The antibody Fv covered a mixed surface on a bacterial hemoglobin-like protein: an aromatic helical patch, an arginine-rich stretch running from a loop into a helix, and the C-terminal helix with its tail. All structures and binding effects described here were computed, and none was measured.

Target: MQTLYDQLGGEQKVRELADAFYDVMDTNERAKTIRALHPKNLDASREKFFMFLSGWLGGPPLYVNHFGHPRLRARHLPFPIGEKERDEWMLCMREAMNRVGLNDLVKAQLEGAFFRTADFMRNQG

Starting design: VH: DVQLQQSGAELVRPGASVKLSCKASGYTFTDYIMHWVKQTPVHGLEWIGAIFTLDDRIAYSQKFKGKATKTADKSSSTAYMELRSLTSEDSAVYYCTIEDPDLDAIAYWGQGTLVTVSS VL: DIVMTQSPKSMSMSVGERVTLSCKASENVFIFVSWYQQKPEQSPKLLIYGAFYRATGVPDRFTGSGSATDFTLTLSSVQAEDLADYYCGQGIYAPRTFGAGTKLELK

Antibody residues are marked HC (heavy chain) or LC (light chain) and numbered sequentially along each chain; unmarked residues belong to the target. Each mutant was built on the incumbent, the best design so far, and compared with it.

## Mutant 1

In HC F52R + HC D104T + LC N28D, the old HC Phe52 lay against Arg73, HC Asp104 hydrogen-bonded to the backbone from Arg71 to Arg73, and LC Asn28 to that of Trp56. Honestly, the prediction looked like a step backward. No reliable pose emerged; an arginine beside Arg73 and the missing carboxylate were both plausible culprits.

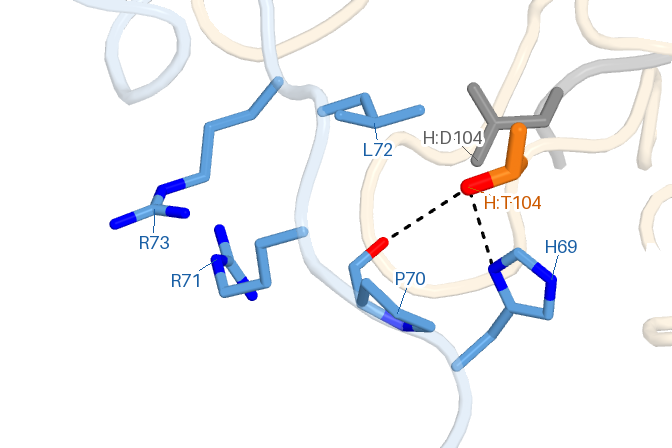
HC D104T beside target residues His69 to Arg73, with the old side chain gray, the new one orange and the target blue. Here and below, any dashes link polar atoms that lie close in one sampled model; the text counts only contacts that most of the models share.

## Mutant 2

HC F52D + HC E99Y + LC Y93F replaced the ring against Arg73, a salt bridge to that arginine, and a tyrosine that touched Arg116 and hydrogen-bonded to Thr117. Due to these changes, the predicted interaction was undermined. The binding mode was uncertain, perhaps because two contacts with Arg73 were altered together.

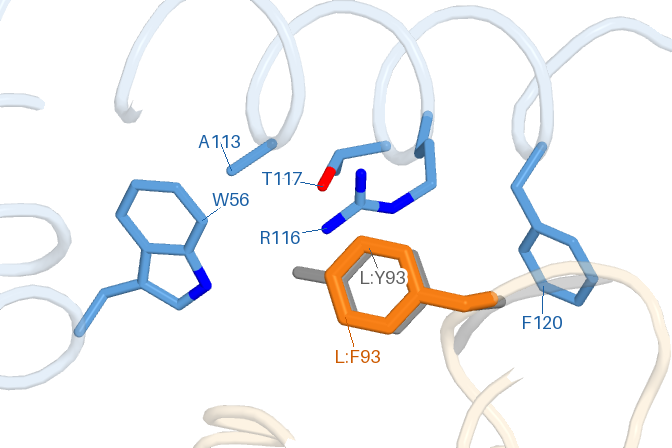
LC Y93F overlaid on the incumbent's pose, near Arg116 and Thr117.

## Mutant 3

HC D31G + HC F52Y + LC Y49L changed residues that had grazed Leu77, leaned on Arg73 and rested against His69, respectively. Bottom line: poorer predicted binding. Without a trustworthy pose, the loss could not be pinned on any one change.

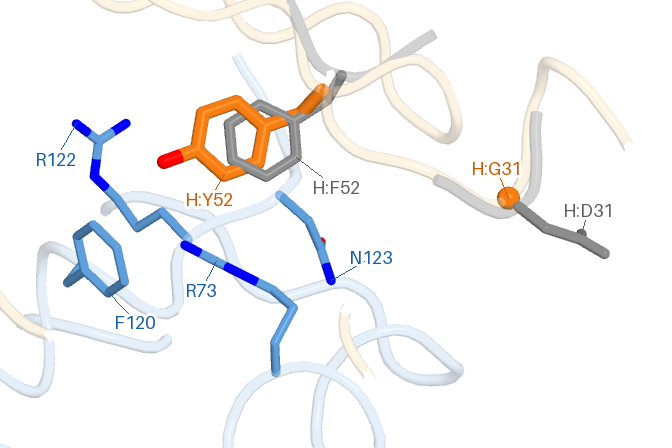
HC F52Y + HC D31G overlaid on the incumbent's pose, near Arg73, Phe120 and Asn123.

## Mutant 4

In HC L103M + LC Y49N + LC Y93D, HC Leu103 had made a backbone hydrogen bond to His69, LC Tyr49 had flanked that histidine, and LC Tyr93 had met Arg116 and Thr117. Computed against the incumbent, the outcome was negative for binding. The model found no convincing placement; swapping two rings for small polar groups may have cost too much packing.

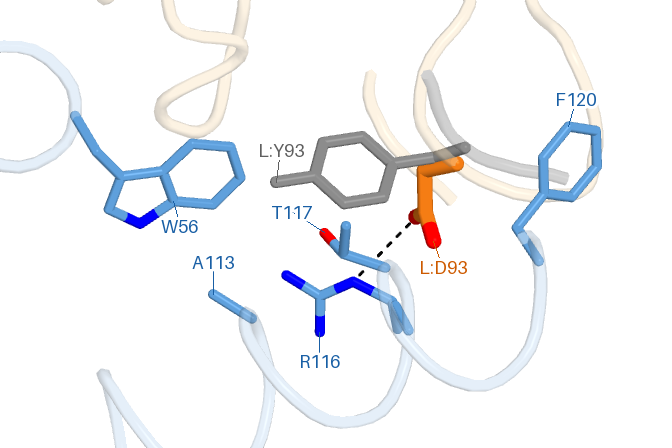
LC Y93D near Trp56, Ala113, Arg116 and Thr117.

## Mutant 5

LC Y93M alone replaced the tyrosine that lay along Arg116 and hydrogen-bonded to Thr117. Honestly, this looked like an improvement in predicted binding, and it became the incumbent. The methionine nestled against Ala113 and Arg116, while LC Ile92 picked up Thr117. A flexible, nonpolar chain apparently suited this helix face well enough to outweigh the lost hydrogen bond.

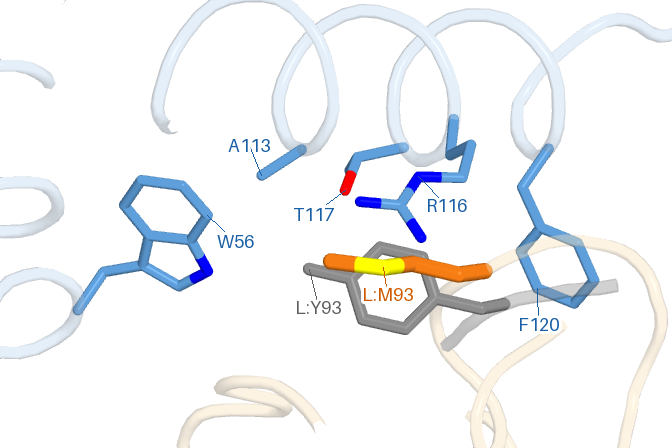
LC Y93M near Ala113, Arg116 and Thr117.

## Mutant 6

In HC P101T + HC D104E + LC I31G, the proline had fitted against Arg73, Ala74 and Leu77, the aspartate had gripped the backbone from Arg71 to Arg73, and the isoleucine had touched Pro70. With these changes, the predicted interaction was badly undermined. No pose was dependable. Glutamate kept the charge, so its extra length, a looser loop or lost packing could have been responsible.

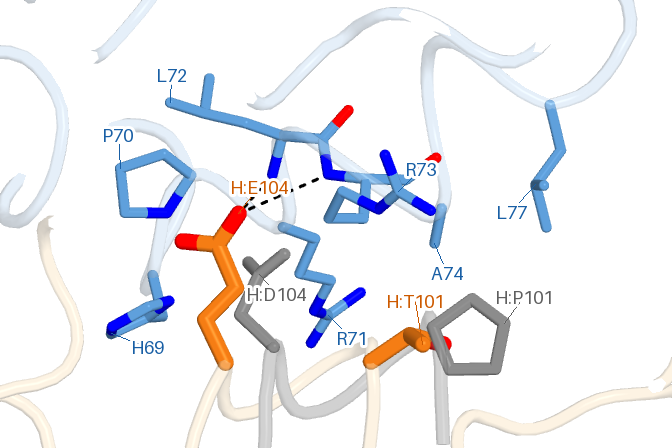
HC D104E + HC P101T beside His69 to Ala74 and Leu77.

## Mutant 7

HC L103Y enlarged a residue whose contact was a backbone hydrogen bond to His69. The bottom line was weaker predicted binding. The complex could not be modelled with confidence, and since tyrosine can make the same backbone bond, the contacts offered no explanation.

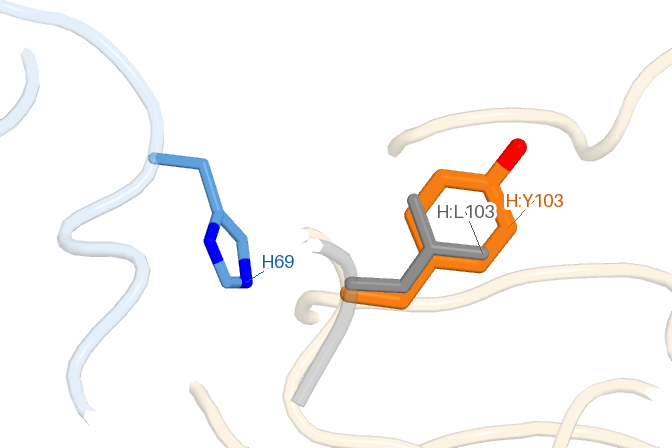
HC L103Y beside His69.

## Mutant 8

In LC N28S + LC A94L + LC R96Y, the asparagine had bonded to the Trp56 backbone, and the other two had touched Phe120, with LC Arg96 also close to Arg73. Computed against the incumbent, the outcome was positive for binding, and all three changes were kept. Serine preserved the hydrogen bond, leucine and tyrosine met Phe120, and HC Phe52 shifted there from Arg73. Less charge repulsion and better nonpolar cover for Phe120 probably helped, though neither was tested alone.

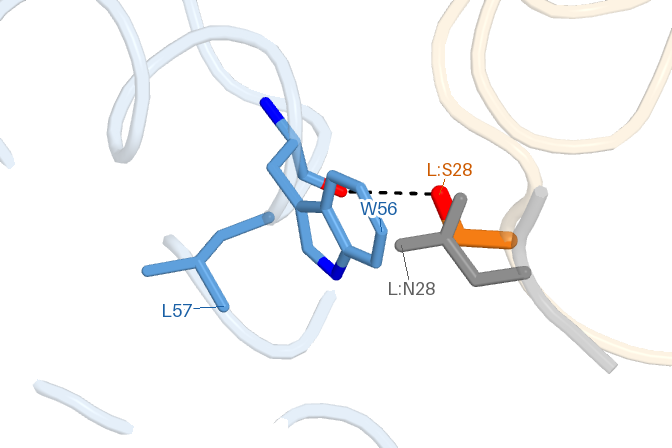
LC N28S near Trp56 and Leu57.

## Mutant 9

HC D55N neutralized an aspartate that touched Asn123 and Gln124 and bonded to the backbone of Gln124 and Gly125. Honestly, the prediction looked like a wash, so the incumbent stayed. The asparagine bonded to the Asn123 backbone instead, and HC Phe52 traded Phe120 for Arg73 and Asn123. Gains and losses seemingly cancelled.

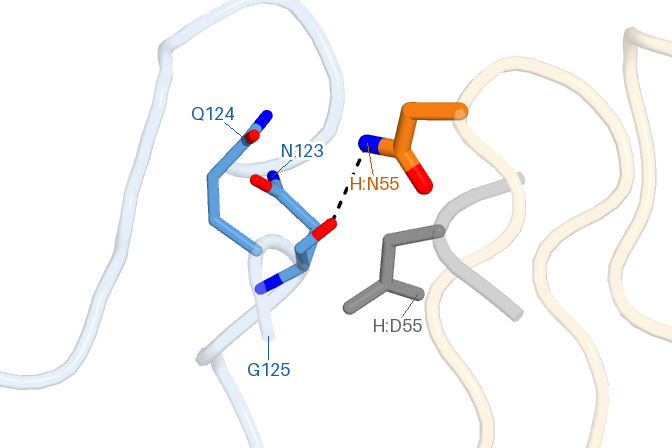
HC D55N beside Asn123, Gln124 and Gly125.

## Mutant 10

HC P101A + HC D102F + LC F52D removed the proline against Arg73, Ala74 and Leu77, a salt bridge to Arg71, and a ring on Val64. As a result, the modelled interaction was severely undermined. No credible pose remained, plausibly because charge pairing and nonpolar packing were given up together.

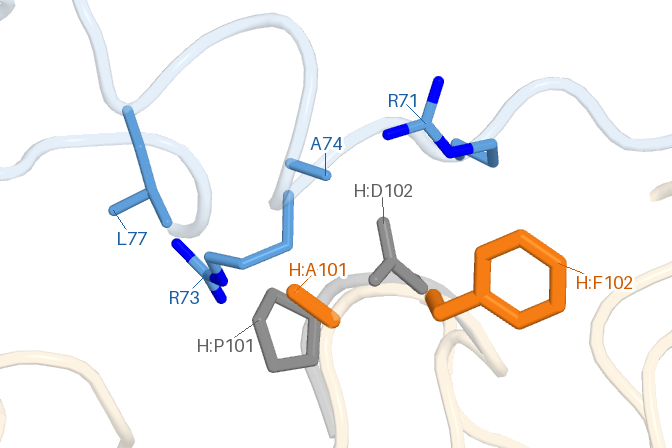
HC P101A + HC D102F overlaid on the incumbent's pose, near Arg71, Arg73, Ala74 and Leu77.

## Mutant 11

HC I33L moved the branch point of a side chain resting on Arg73. Bottom line: predicted binding was poorer. Leucine still reached Arg73, but HC Phe52 lost Phe120 and HC Arg57 lost Gly125, suggesting an indirect cost through neighboring residues.

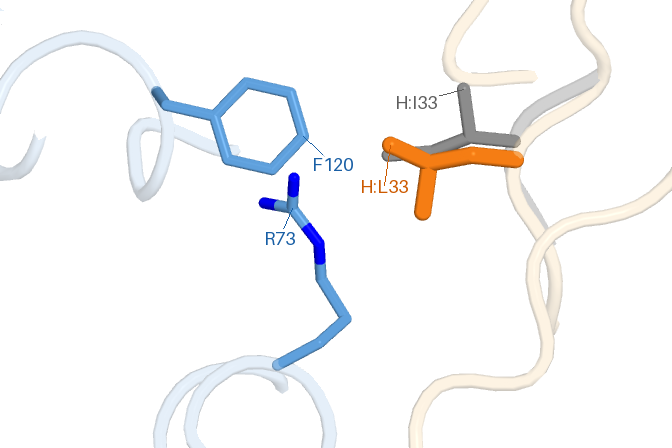
HC I33L near Arg73 and Phe120.

## Mutant 12

In HC T53L + HC L54V + HC D102E, the threonine had no consistent target contact, the leucine only brushed Asn123, and the aspartate paired with Arg71. The computed comparison came out positive for binding, making this the incumbent. HC Val54 settled against Asn123, HC Glu102 kept the salt bridge, and HC Leu53 stayed clear of the target. HC Phe52 regained Arg73, but HC Glu99 lost its bridge to that arginine and HC Arg57 moved unfavorably close to it. The contacts thus explained the gain only partly, and no single change could be credited.

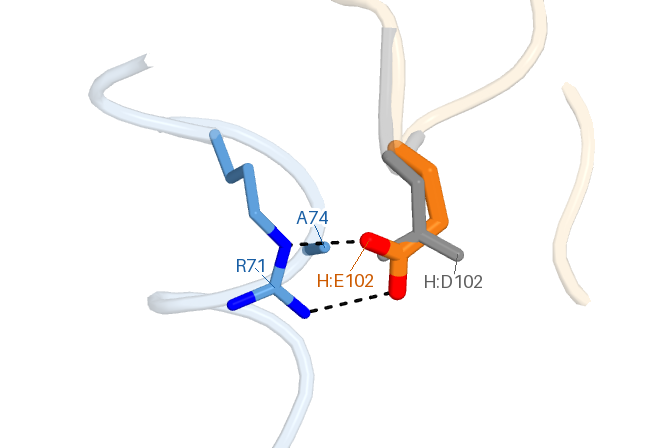
HC D102E near Arg71 and Ala74.

## Mutant 13

HC D55N, on this new background, again replaced the aspartate holding the backbone of Gln124 and Gly125. Honestly, it looked like a step backward in predicted binding. The asparagine bonded to Asn123 and the HC Glu99 bridge returned, but HC Ile33 and HC Phe52 both left Phe120. Given the earlier tie, the cost seemed to depend on the surroundings.

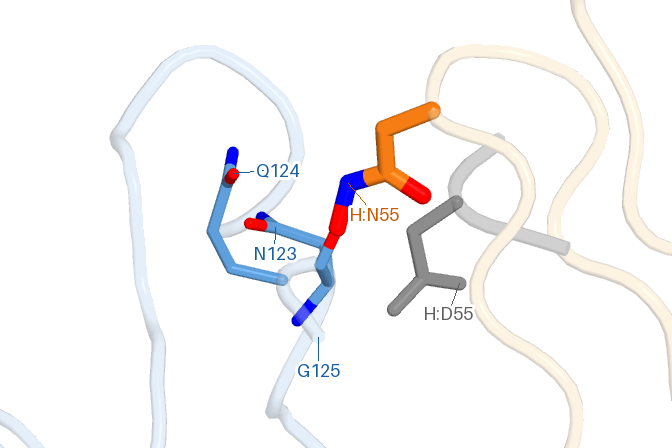
HC D55N next to Asn123, Gln124 and Gly125.

## Mutant 14

LC E27V + LC F30R + LC Y96L replaced a salt bridge to Arg116, a ring lodged among the target's Phe52, Gly55, Trp56 and Val64, and a ring on Phe120. Due to the three changes, the predicted interaction was heavily undermined. The pose was unresolved; putting a charge into the nonpolar patch was one likely contributor.

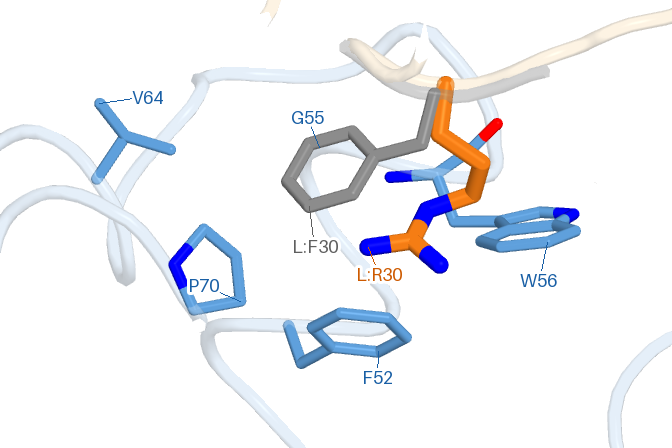
LC F30R overlaid on the incumbent's pose, near the target's Phe52, Gly55, Trp56 and Val64.

## Mutant 15

HC I33L + HC D55N + HC L103Y combined changes at residues contacting Arg73 and Phe120, the target's tail, and His69, respectively. The bottom line was poorer predicted binding. Leucine kept only Phe120, asparagine bonded to the backbone of Asn123 and Gln124, and tyrosine retained the His69 bond. HC Arg57 even gained a salt bridge to Asp119, so the contacts did not readily explain the loss.

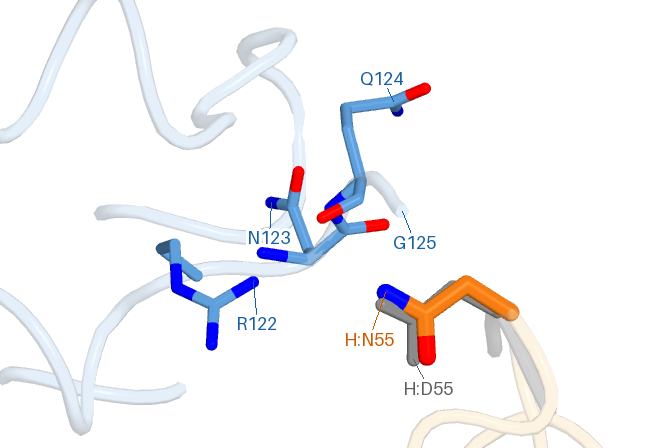
HC D55N beside Arg122 to Gly125.

## Mutant 16

In HC D55L + HC R57Y + LC F30Q, the aspartate had bonded to the tail, the arginine to the Arg122 backbone, and the phenylalanine had filled the patch by Trp56. Computed against the incumbent, the outcome was strongly negative for binding. No placement was convincing, perhaps because both ends of the interface were weakened at once.

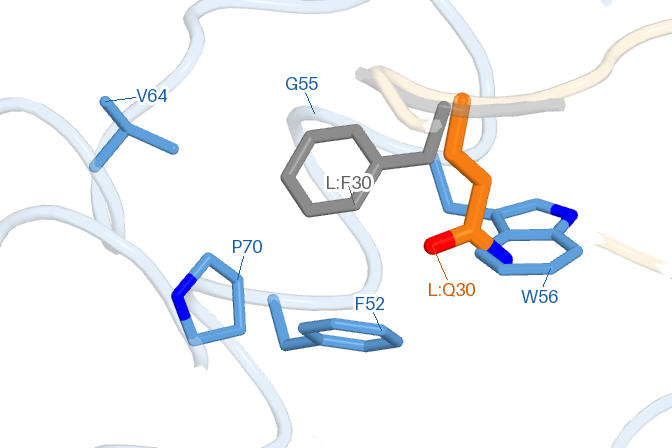
LC F30Q overlaid on the incumbent's pose, near the target's Phe52, Gly55, Trp56 and Val64.

## Mutant 17

HC I33L was tried alone again, with the isoleucine now touching both Arg73 and Phe120. Honestly, the prediction looked like a wash, and the incumbent stood. Leucine kept Phe120, and both it and HC Phe52 lost Arg73, while HC Arg57 moved away from that like charge and regained Gly125. These shifts may have offset each other.

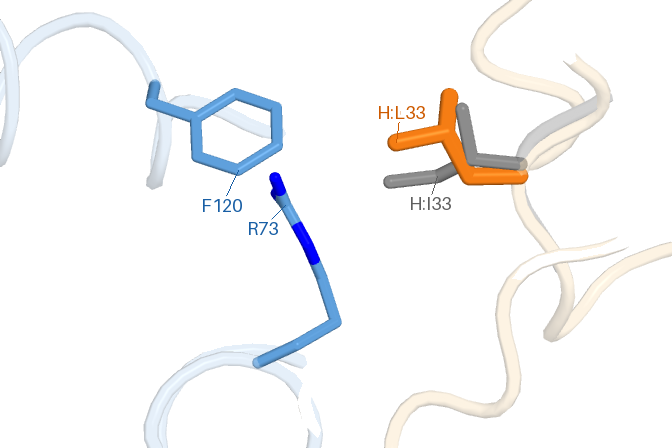
HC I33L beside Arg73 and Phe120.

## What the target wanted

The best design was mutant 12, carrying HC T53L + HC L54V + HC D102E + LC N28S + LC Y93M + LC A94L + LC R96Y. Its predicted binding was far better than the starting design's, with moderate confidence in the modelled interface.

Final design: VH: DVQLQQSGAELVRPGASVKLSCKASGYTFTDYIMHWVKQTPVHGLEWIGAIFLVDDRIAYSQKFKGKATKTADKSSSTAYMELRSLTSEDSAVYYCTIEDPELDAIAYWGQGTLVTVSS VL: DIVMTQSPKSMSMSVGERVTLSCKASESVFIFVSWYQQKPEQSPKLLIYGAFYRATGVPDRFTGSGSATDFTLTLSSVQAEDLADYYCGQGIMLPYTFGAGTKLELK

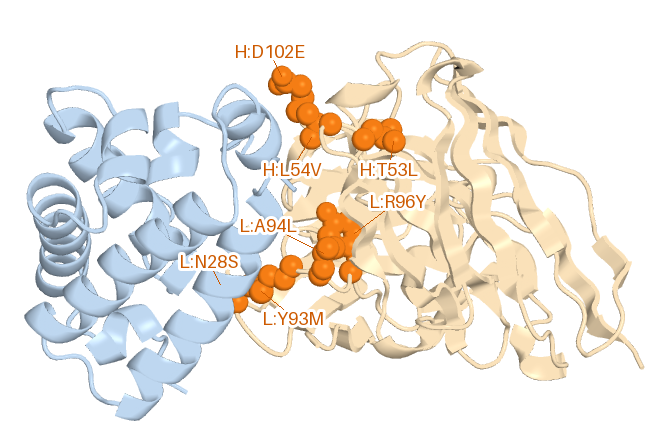
The final complex, with the target pale blue, the binder pale orange and the changed side chains as orange spheres.

The predictions favored nonpolar cover for the target's helices: methionine at LC 93 against Trp56, Ala113 and Arg116, leucine and tyrosine at LC 94 and 96 against Phe120, and phenylalanine at LC 30 in the Trp56 patch. Only the methionine's benefit was shown in isolation. HC Ile33 and HC Phe52 spanned Arg73 and Phe120, and LC Tyr49 and LC Tyr53 flanked His69.

The favored polar contacts were acids at HC 102 and LC 27, facing Arg71 and Arg116, and hydrogen bonds to the target's backbone from HC Asp104, HC Asp55, HC Arg57 and LC Ser28, with HC Pro101 fitted against Ala74.

The predictions argued against added positive charge near Arg73, polar residues at LC 30 and replacing HC Pro101 or HC Asp104, although those lessons came from combined changes. Tested singly, HC L103Y lowered predicted binding, and HC I33L and HC D55N at best left it unchanged.